# Substitutions in a minibinder against 3-oxoacyl-[acyl-carrier-protein] synthase-3

The target is 3-oxoacyl-[acyl-carrier-protein] synthase-3 from Gammaproteobacteria.

Target sequence: MRPVYITGTGAFLPGEPITNDAMETYIGELGDEHRRLGRATLRRNGIRQRHYTRTADGQITHSNAQLAANAVREALTQGRCRDDRLDFLATGTTQGDLLVPGFASAVQAELGIANLEIASFQSVCASSLMALKMAQFSVQSGQSEAAVASGSESACRWFQPDFYAESYRDNPDPGVEFLRWTLSDGAGAVLIEPEPAASGRSLRIDWIEQRSFADRFPACMYAGMADNRHDTEVWSHYRSPGEAHQAGALTLKQDLKLLYQIFPVWVGYYLEVLDKHGIEPGDIDAFLPHYSARSLGREMERLLEATGAMIPTERWFNNLETRGNTGSASVFVMLDDWLRSTDPQPGQTVLCFVPESGRALAAFMHLTVV

Starting binder sequence: MSSEERDLLFYGIAAEYYEGVKPEEFKDADKLEEALSVYLPPEKAKRFAREIVEQNIYKKYRGTFEKLR

Structure prediction before any mutation:
Amino acid sequence: MRPVYITGTGAFLPGEPITNDAMETYIGELGDEHRRLGRATLRRNGIRQRHYTRTADGQITHSNAQLAANAVREALTQGRCRDDRLDFLATGTTQGDLLVPGFASAVQAELGIANLEIASFQSVCASSLMALKMAQFSVQSGQSEAAVASGSESACRWFQPDFYAESYRDNPDPGVEFLRWTLSDGAGAVLIEPEPAASGRSLRIDWIEQRSFADRFPACMYAGMADNRHDTEVWSHYRSPGEAHQAGALTLKQDLKLLYQIFPVWVGYYLEVLDKHGIEPGDIDAFLPHYSARSLGREMERLLEATGAMIPTERWFNNLETRGNTGSASVFVMLDDWLRSTDPQPGQTVLCFVPESGRALAAFMHLTVV
Amino acid sequence: MSSEERDLLFYGIAAEYYEGVKPEEFKDADKLEEALSVYLPPEKAKRFAREIVEQNIYKKYRGTFEKLR
Repeated sequence: MRPVYITGTGAFLPGEPITNDAMETYIGELGDEHRRLGRATLRRNGIRQRHYTRTADGQITHSNAQLAANAVREALTQGRCRDDRLDFLATGTTQGDLLVPGFASAVQAELGIANLEIASFQSVCASSLMALKMAQFSVQSGQSEAAVASGSESACRWFQPDFYAESYRDNPDPGVEFLRWTLSDGAGAVLIEPEPAASGRSLRIDWIEQRSFADRFPACMYAGMADNRHDTEVWSHYRSPGEAHQAGALTLKQDLKLLYQIFPVWVGYYLEVLDKHGIEPGDIDAFLPHYSARSLGREMERLLEATGAMIPTERWFNNLETRGNTGSASVFVMLDDWLRSTDPQPGQTVLCFVPESGRALAAFMHLTVV
Repeated sequence: MSSEERDLLFYGIAAEYYEGVKPEEFKDADKLEEALSVYLPPEKAKRFAREIVEQNIYKKYRGTFEKLR
């Protein structure tokens, strides 16, 4: 098995940054109580600006596939990879533009690159590392000489007022408003090859770890059912799409109480991963954690400090404040930001941590700068 | 602190802070096992619960538990 290197990264964030005060122009207005919940969410999440695939007057600027393709193009350009050298495209997203077929074919179509092997990964935040792990195996085995993994989200389409049943306007939900005021749009991508780039820094992929805990938890962030705790019916079990909509089965929701219950599972897995690989927290030169809100990041710090597993805070890198929560794009956007804003030196190690609240899952990636 | 002792401390903290196990209940391996079953496979939950009791993790790290409250 040959080594695998990230030789190019890309990020695409649509349009101008949108400040907190301007958000309702883009996600719409639902009422005063919904806004109160949203403002409370903004205080907890720590986000100050983000990006949307909509203009202020409501025009859609990009499909999800176009977001992903733009990030892939940036990664290919950075890595100086010609189209005819690319063998494999793996895509990650919470939800593609179409329900059928899989998302990777739409991204290939936007790229216009012939003769690709493709794979589509659909989860939530960890979708991109699922895609990268598959792409890594293809390069590692010699089946591909160059591969790309992407992560992208077009979340704002879920948040438009007309996507909610009339009853939601009368019964605001903190979990729905948490998503509306936290999730936003963007894409990231990485190019991988069996040799480091001829110039500049490359990142060797040392390992990718992932584990699902879905055997113990119901869906936590979901669309396609009305109630993750009491119902087993999904949107396609209703008599019509209109009945599914009226029941709230087509609304994107977050179970905030469950999210908090899942949080210790992610931290426990972090401890297990450190032990498995013989890593001391002090050995990690850069820690790139994805979390949906600053308040969750602070809770992680408290637990890690209390248990002696804390990575020194000066080595933490996170871009939530300025990029928003871009779901599956986050880890690649964060890696691209880290590479551009720091001067990584050969031999430095990077740990990426991607907890995901679709059900209960977490992924890690360990990199060495070369 | 060994990696195993670190795990026992973390799961003790999770039992108290997230699952509501009371300080006096840290002598009760069955109550700890029930709490830890949320986070761990059955065999690990049972083993860690017994180790938390046998190693007296709550008493050894009382200051840490109290600081997190």

All structures and binding effects described here are computed predictions, and none has been measured.

Round 1. With Y11W in the binder's first helix, the modelled interaction gets stronger. The tyrosine only grazes target G268, whereas the tryptophan lies against both G268 and P264. Glycine leaves an open patch on the target helix, and the larger indole ring probably covers it better. This variant becomes the current lead.

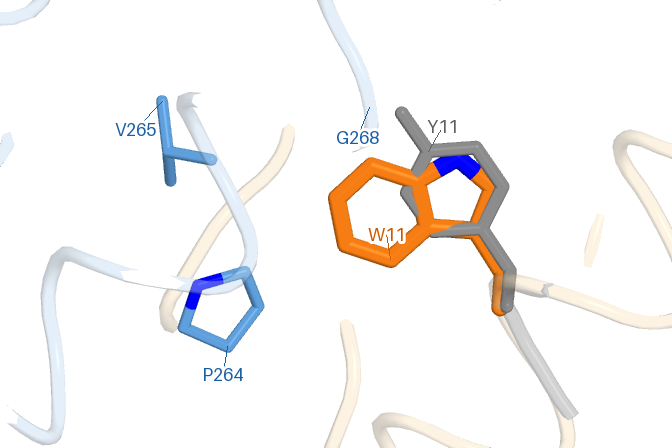
Y11W beside target P264, V265 and G268, with the old side chain in gray, the new one in orange and target residues in blue. Here and below, any dashes link polar atoms that lie close in one sampled model; the text follows the consensus of the predictions, so the two can differ.

Round 2. L68I, in the binder's fourth helix, leaves predicted binding about the same. The backbone keeps its hydrogen bond to target R302, while the side chain moves from target A306 to R302 and L303. The two isomers appear to offer comparable packing, and the current lead keeps L68.

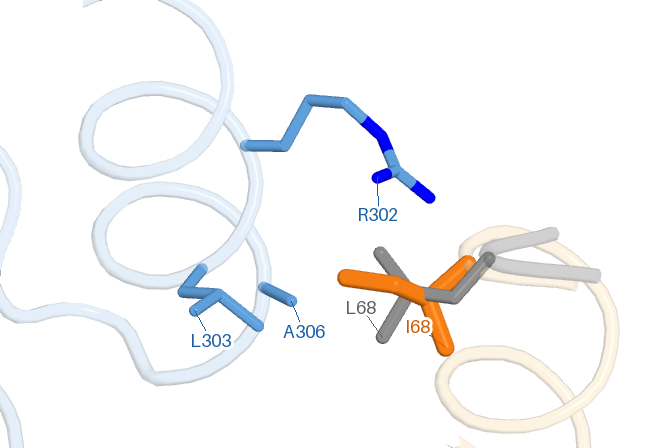
L68I with target R302, L303 and A306.

Round 3. Y17R, in the first helix, is predicted to bind far more tightly. The tyrosine hydrogen-bonds to target R302; the arginine instead forms a salt bridge with target E299, which seems to outweigh the cost of a positive charge near R302. Elsewhere, binder L9, F10 and V38 gain contact with target T307, L303 and Q261 respectively, and binder L68 loses its backbone bond to R302, so some of the benefit may come from a wider adjustment of the interface. Y17R joins Y11W in the current lead.

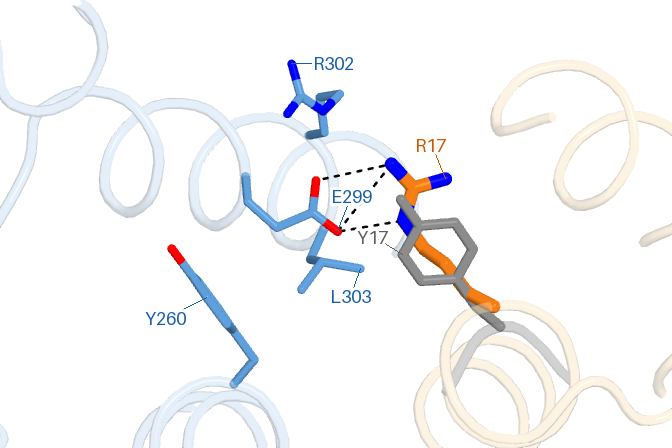
Y17R among target Y260, E299, R302 and L303.

Round 4. T64V, in the fourth helix, makes no appreciable difference to the modelled interaction. Threonine and valine have similar shapes and both rest against target A306, which suggests that the hydroxyl contributes little. The current lead is unchanged.

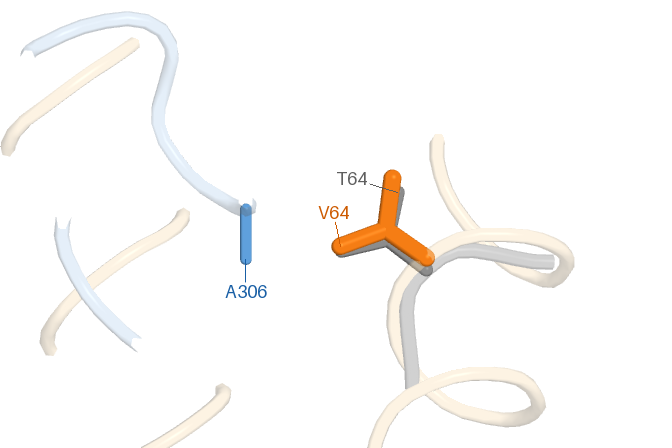
T64V next to target A306.

Round 5. D7F+F10H+E16F+T64V is more likely to bind, by the model. In the first helix, binder D7 hardly reaches target L271, while F7 lies across L271, E272 and D275 and removes a negative charge from an acidic neighbourhood. Binder H10 keeps the phenylalanine's contacts with target P264, V267, G268, L271 and T307, gives up L303, and adds hydrogen bonds to the backbone of P264 and G268. Binder position 16 has no steady target contact before or after, and position 64 stays against target A306. Binder R6 also gains a salt bridge to target E280 and hydrogen bonds to the backbone of T307 and G308, while binder S3, L9 and V38 lose some packing. The new polar bonds are a plausible source of the gain, but no single substitution can be credited. All four pass into the current lead.

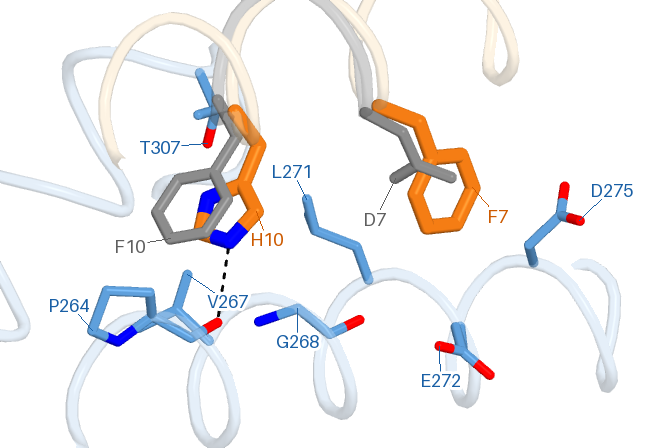
F10H and D7F with target P264, V267, G268, L271, E272, D275 and T307.

Round 6. With S3T+R6L+V38F+L68M, the modelled interaction gets much weaker. Binder L6 still touches target L271 and T307, but cannot make the arginine's salt bridge to E280 or its bonds to the target backbone. Binder T3 touches target D275 without the serine's hydrogen bond. In the second helix, F38 meets target F217 and Q261 in place of a backbone bond to R216, and binder M68 extends from target R302 to L303 and A306. The added packing seems a poor trade for the lost polar bonds, though the individual effects cannot be separated. None of the four is kept.

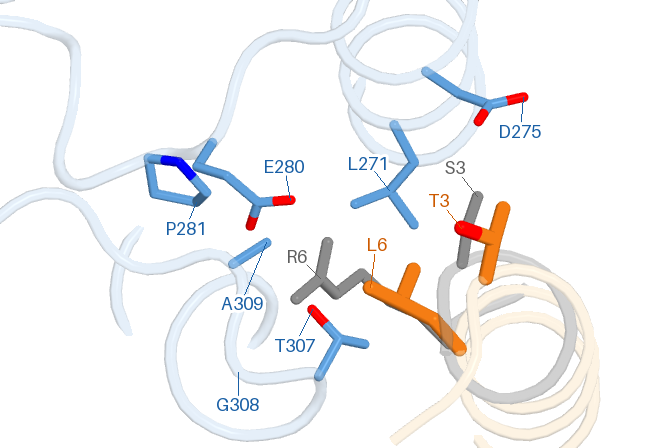
R6L and S3T near target L271, D275, E280, T307 and G308.

Round 7. E19S, in the first helix, is about as likely to bind as the current lead, by the model. The glutamate's hydrogen bond to target Q261 disappears, the shorter serine finds no lasting partner, and other contacts shift in both directions. That bond appears dispensable, perhaps because water can replace it. The current lead retains E19.

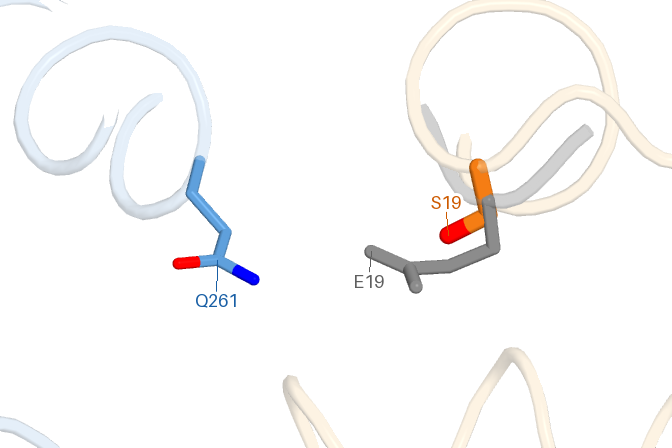
E19S beside target Q261.

Round 8. Predicted binding holds roughly level with F7L. The leucine still covers target L271 and E272 but no longer reaches D275, against which binder S3 now settles. An aromatic ring therefore seems unnecessary at this position. F7 stays in the current lead.

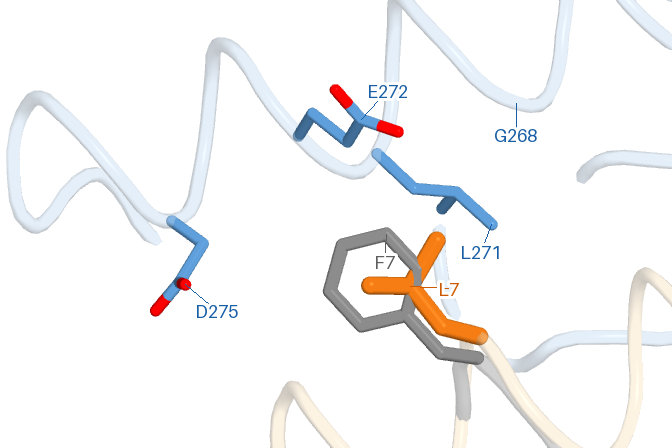
F7L with target G268, L271, E272 and D275.

Round 9. S3A, near the start of the first helix, leaves the modelled interaction essentially unchanged. Alanine cannot make the serine's hydrogen bond to target D275 and only brushes that residue; binder R17 also loses a hydrogen bond to target Y260. Neither bond seems to add much, and the substitution is not carried forward.

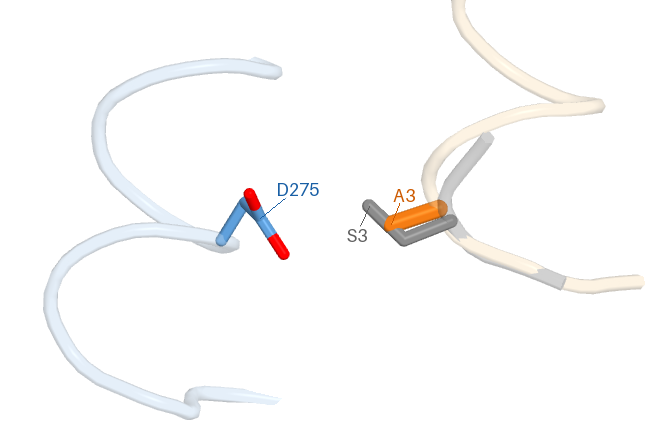
S3A next to target D275.

Round 10. R17E is predicted to bind more weakly. The arginine's salt bridge to target E299 and hydrogen bond to Y260 give way to a salt bridge with R302, and binder V38 loses its backbone bond to target R216. The target offers both charges here, yet tyrosine and glutamate, which each engage R302, both fare worse than arginine. The likely lesson is that E299 is the more valuable partner. The current lead keeps R17.

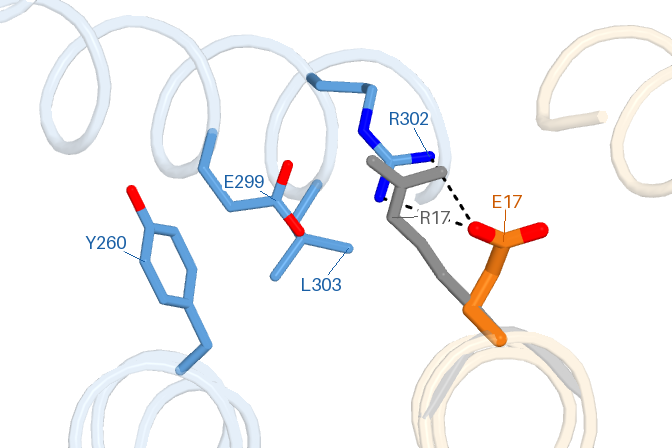
R17E among target Y260, E299, R302 and L303.

Round 11. Y39R, in the second helix, makes the design less likely to bind, by the model. The tyrosine sits against target F217, Q261, P264 and V265. Arginine reaches the same residues and now hydrogen-bonds to Q261, but a flexible, charged chain probably suits this largely nonpolar patch less well than a ring. Losses elsewhere, including the salt bridge from binder R6 to target E280, may contribute. Y39 is retained.

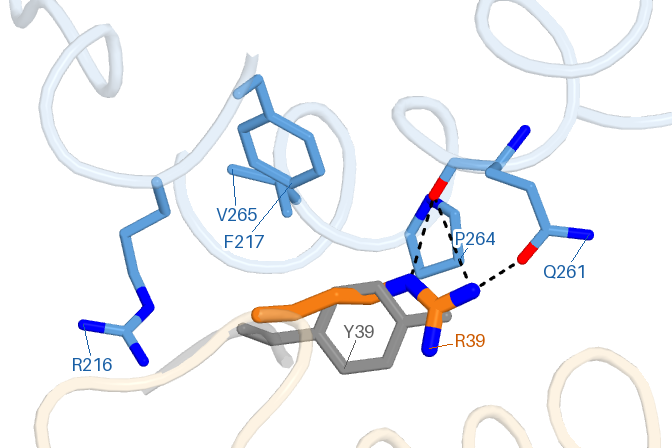
Y39R with target R216, F217, Q261, P264 and V265.

Round 12. The modelled interaction gets far weaker with Y18L, in the first helix. The tyrosine fits among target Y260, F263, P264 and L303 and hydrogen-bonds to E299, whereas leucine touches only P264. Nearby binder residues I13, A14 and R17 also lose contacts, and a new salt bridge from binder K44 to target E272 does not compensate. The site appears to need tyrosine's reach, although this round cannot distinguish the ring's role from the hydroxyl's. The current lead keeps Y18.

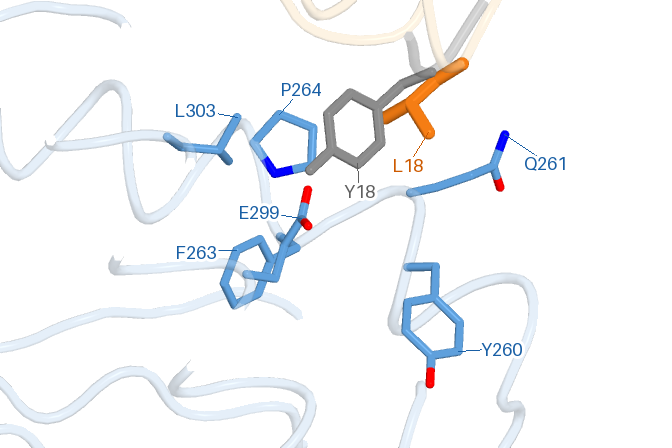
Y18L among target Y260, Q261, F263, P264, E299 and L303.

Round 13. F7I+V38W+Y39F+L40Y is predicted to bind much more weakly. Binder I7 keeps only target E272 of the phenylalanine's partners. Binder W38 trades a backbone bond to target R216 for contact with F217, L258 and Q261, while binder F39 loses F217 and Q261 but holds P264 and V265. In the following loop, Y40 retains its backbone bond to target R216 and adds a hydrogen bond to E272. Binder Y18 also slips away from target F263. The bulky tryptophan may displace its neighbour, but any of the substitutions could share the blame. The current lead stands.

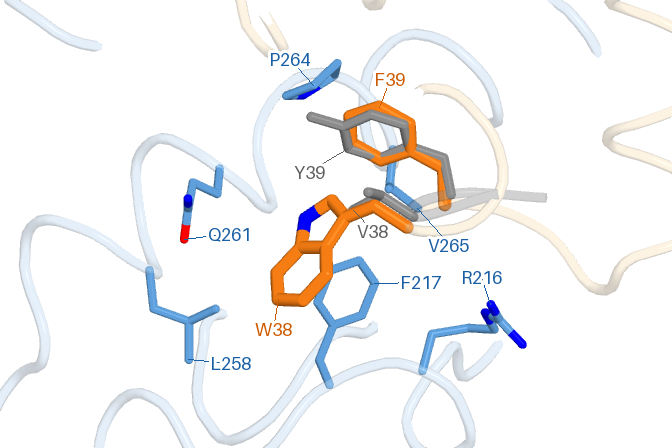
Y39F and V38W with target R216, F217, L258, Q261, P264 and V265.

Round 14. By the model, H10L+W11Y+R17E+Q55N is less likely to bind. Binder L10 stays against target V267, L271 and T307 but loses the histidine's packing and hydrogen bonds at P264 and G268. Binder Y11 merely skims that patch, where the tryptophan rests on target P264 and V265. Binder E17 again pairs with target R302 instead of E299, and position 55, in the third helix, has no steady target contact either way. The result agrees with rounds 1 and 10, which favor W11 and R17, so it does not establish a separate cost for H10L. The variant is set aside.

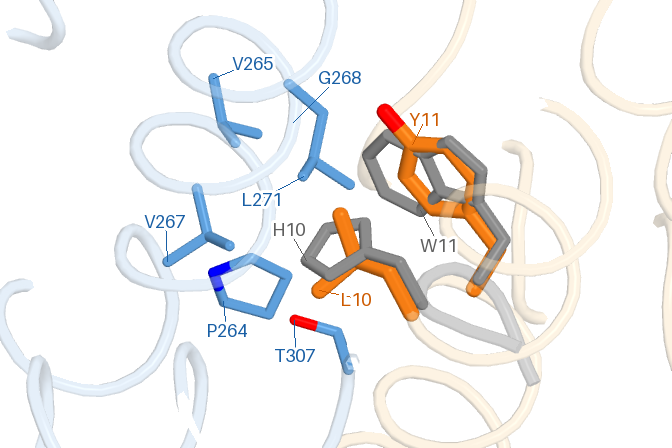
H10L and W11Y beside target P264, V265, V267, G268, L271 and T307.

Round 15. R6T+W11L+E19Y+Y39I is far less likely to bind, by the model. The variant cannot be placed reliably on the target, so there are no new contacts to explain the result. In the current lead, binder R6 bonds to target E280, T307 and G308, binder E19 bonds to target Q261, and binder W11 and Y39 both cover target P264 and V265. Shrinking R6, W11 and Y39 together plausibly removes too much support. The current lead is unchanged.

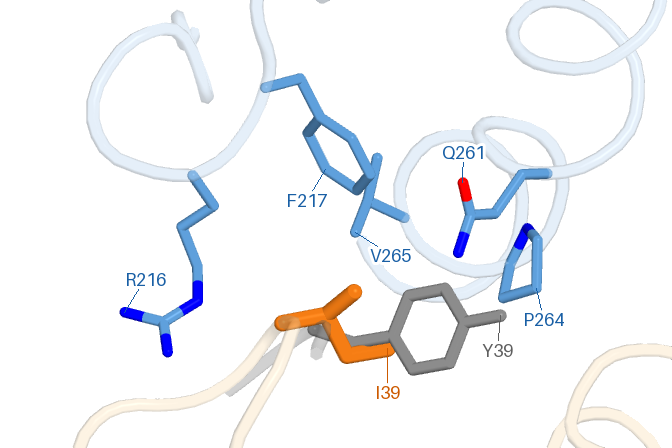
Y39I, with the variant laid onto the earlier design's pose, near target R216, F217, Q261, P264 and V265.

The best design overall is the one from round 5, which carries D7F+F10H+W11 in its first helix along with further changes; relative to the start, its full set of substitutions is D7F+F10H+Y11W+E16F+Y17R+T64V. It is predicted to bind far more tightly than the starting binder, and its interface is modelled with confidence.

Final binder sequence: MSSEERFLLHWGIAAFRYEGVKPEEFKDADKLEEALSVYLPPEKAKRFAREIVEQNIYKKYRGVFEKLR

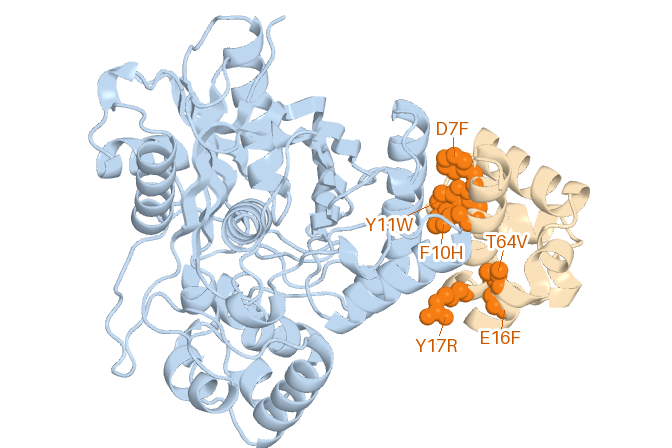
The whole final complex, with the target in pale blue, the binder in pale orange and the side chains that differ from the start as orange spheres.

The predictions favor a binder that surrounds target P264 with aromatic side chains: tryptophan at position 11, tyrosine at 18 reaching toward target Y260, F263 and E299, and tyrosine at 39 against target F217 and V265. They also favor arginine at binder position 17, paired with target E299. Binder H10, bonding to the target backbone, and R6, paired with target E280, look worth keeping, though the evidence for both comes only from combined substitutions.

There is more freedom at binder positions 3 (serine or alanine), 7 (phenylalanine or leucine), 19 (glutamate or serine), 64 (threonine or valine) and 68 (leucine or isoleucine). The predictions disfavor glutamate at 17, leucine at 18 and arginine at 39. A large aromatic at 38 also calls for caution, since both combinations containing one are predicted to bind much more weakly despite the added packing at that position.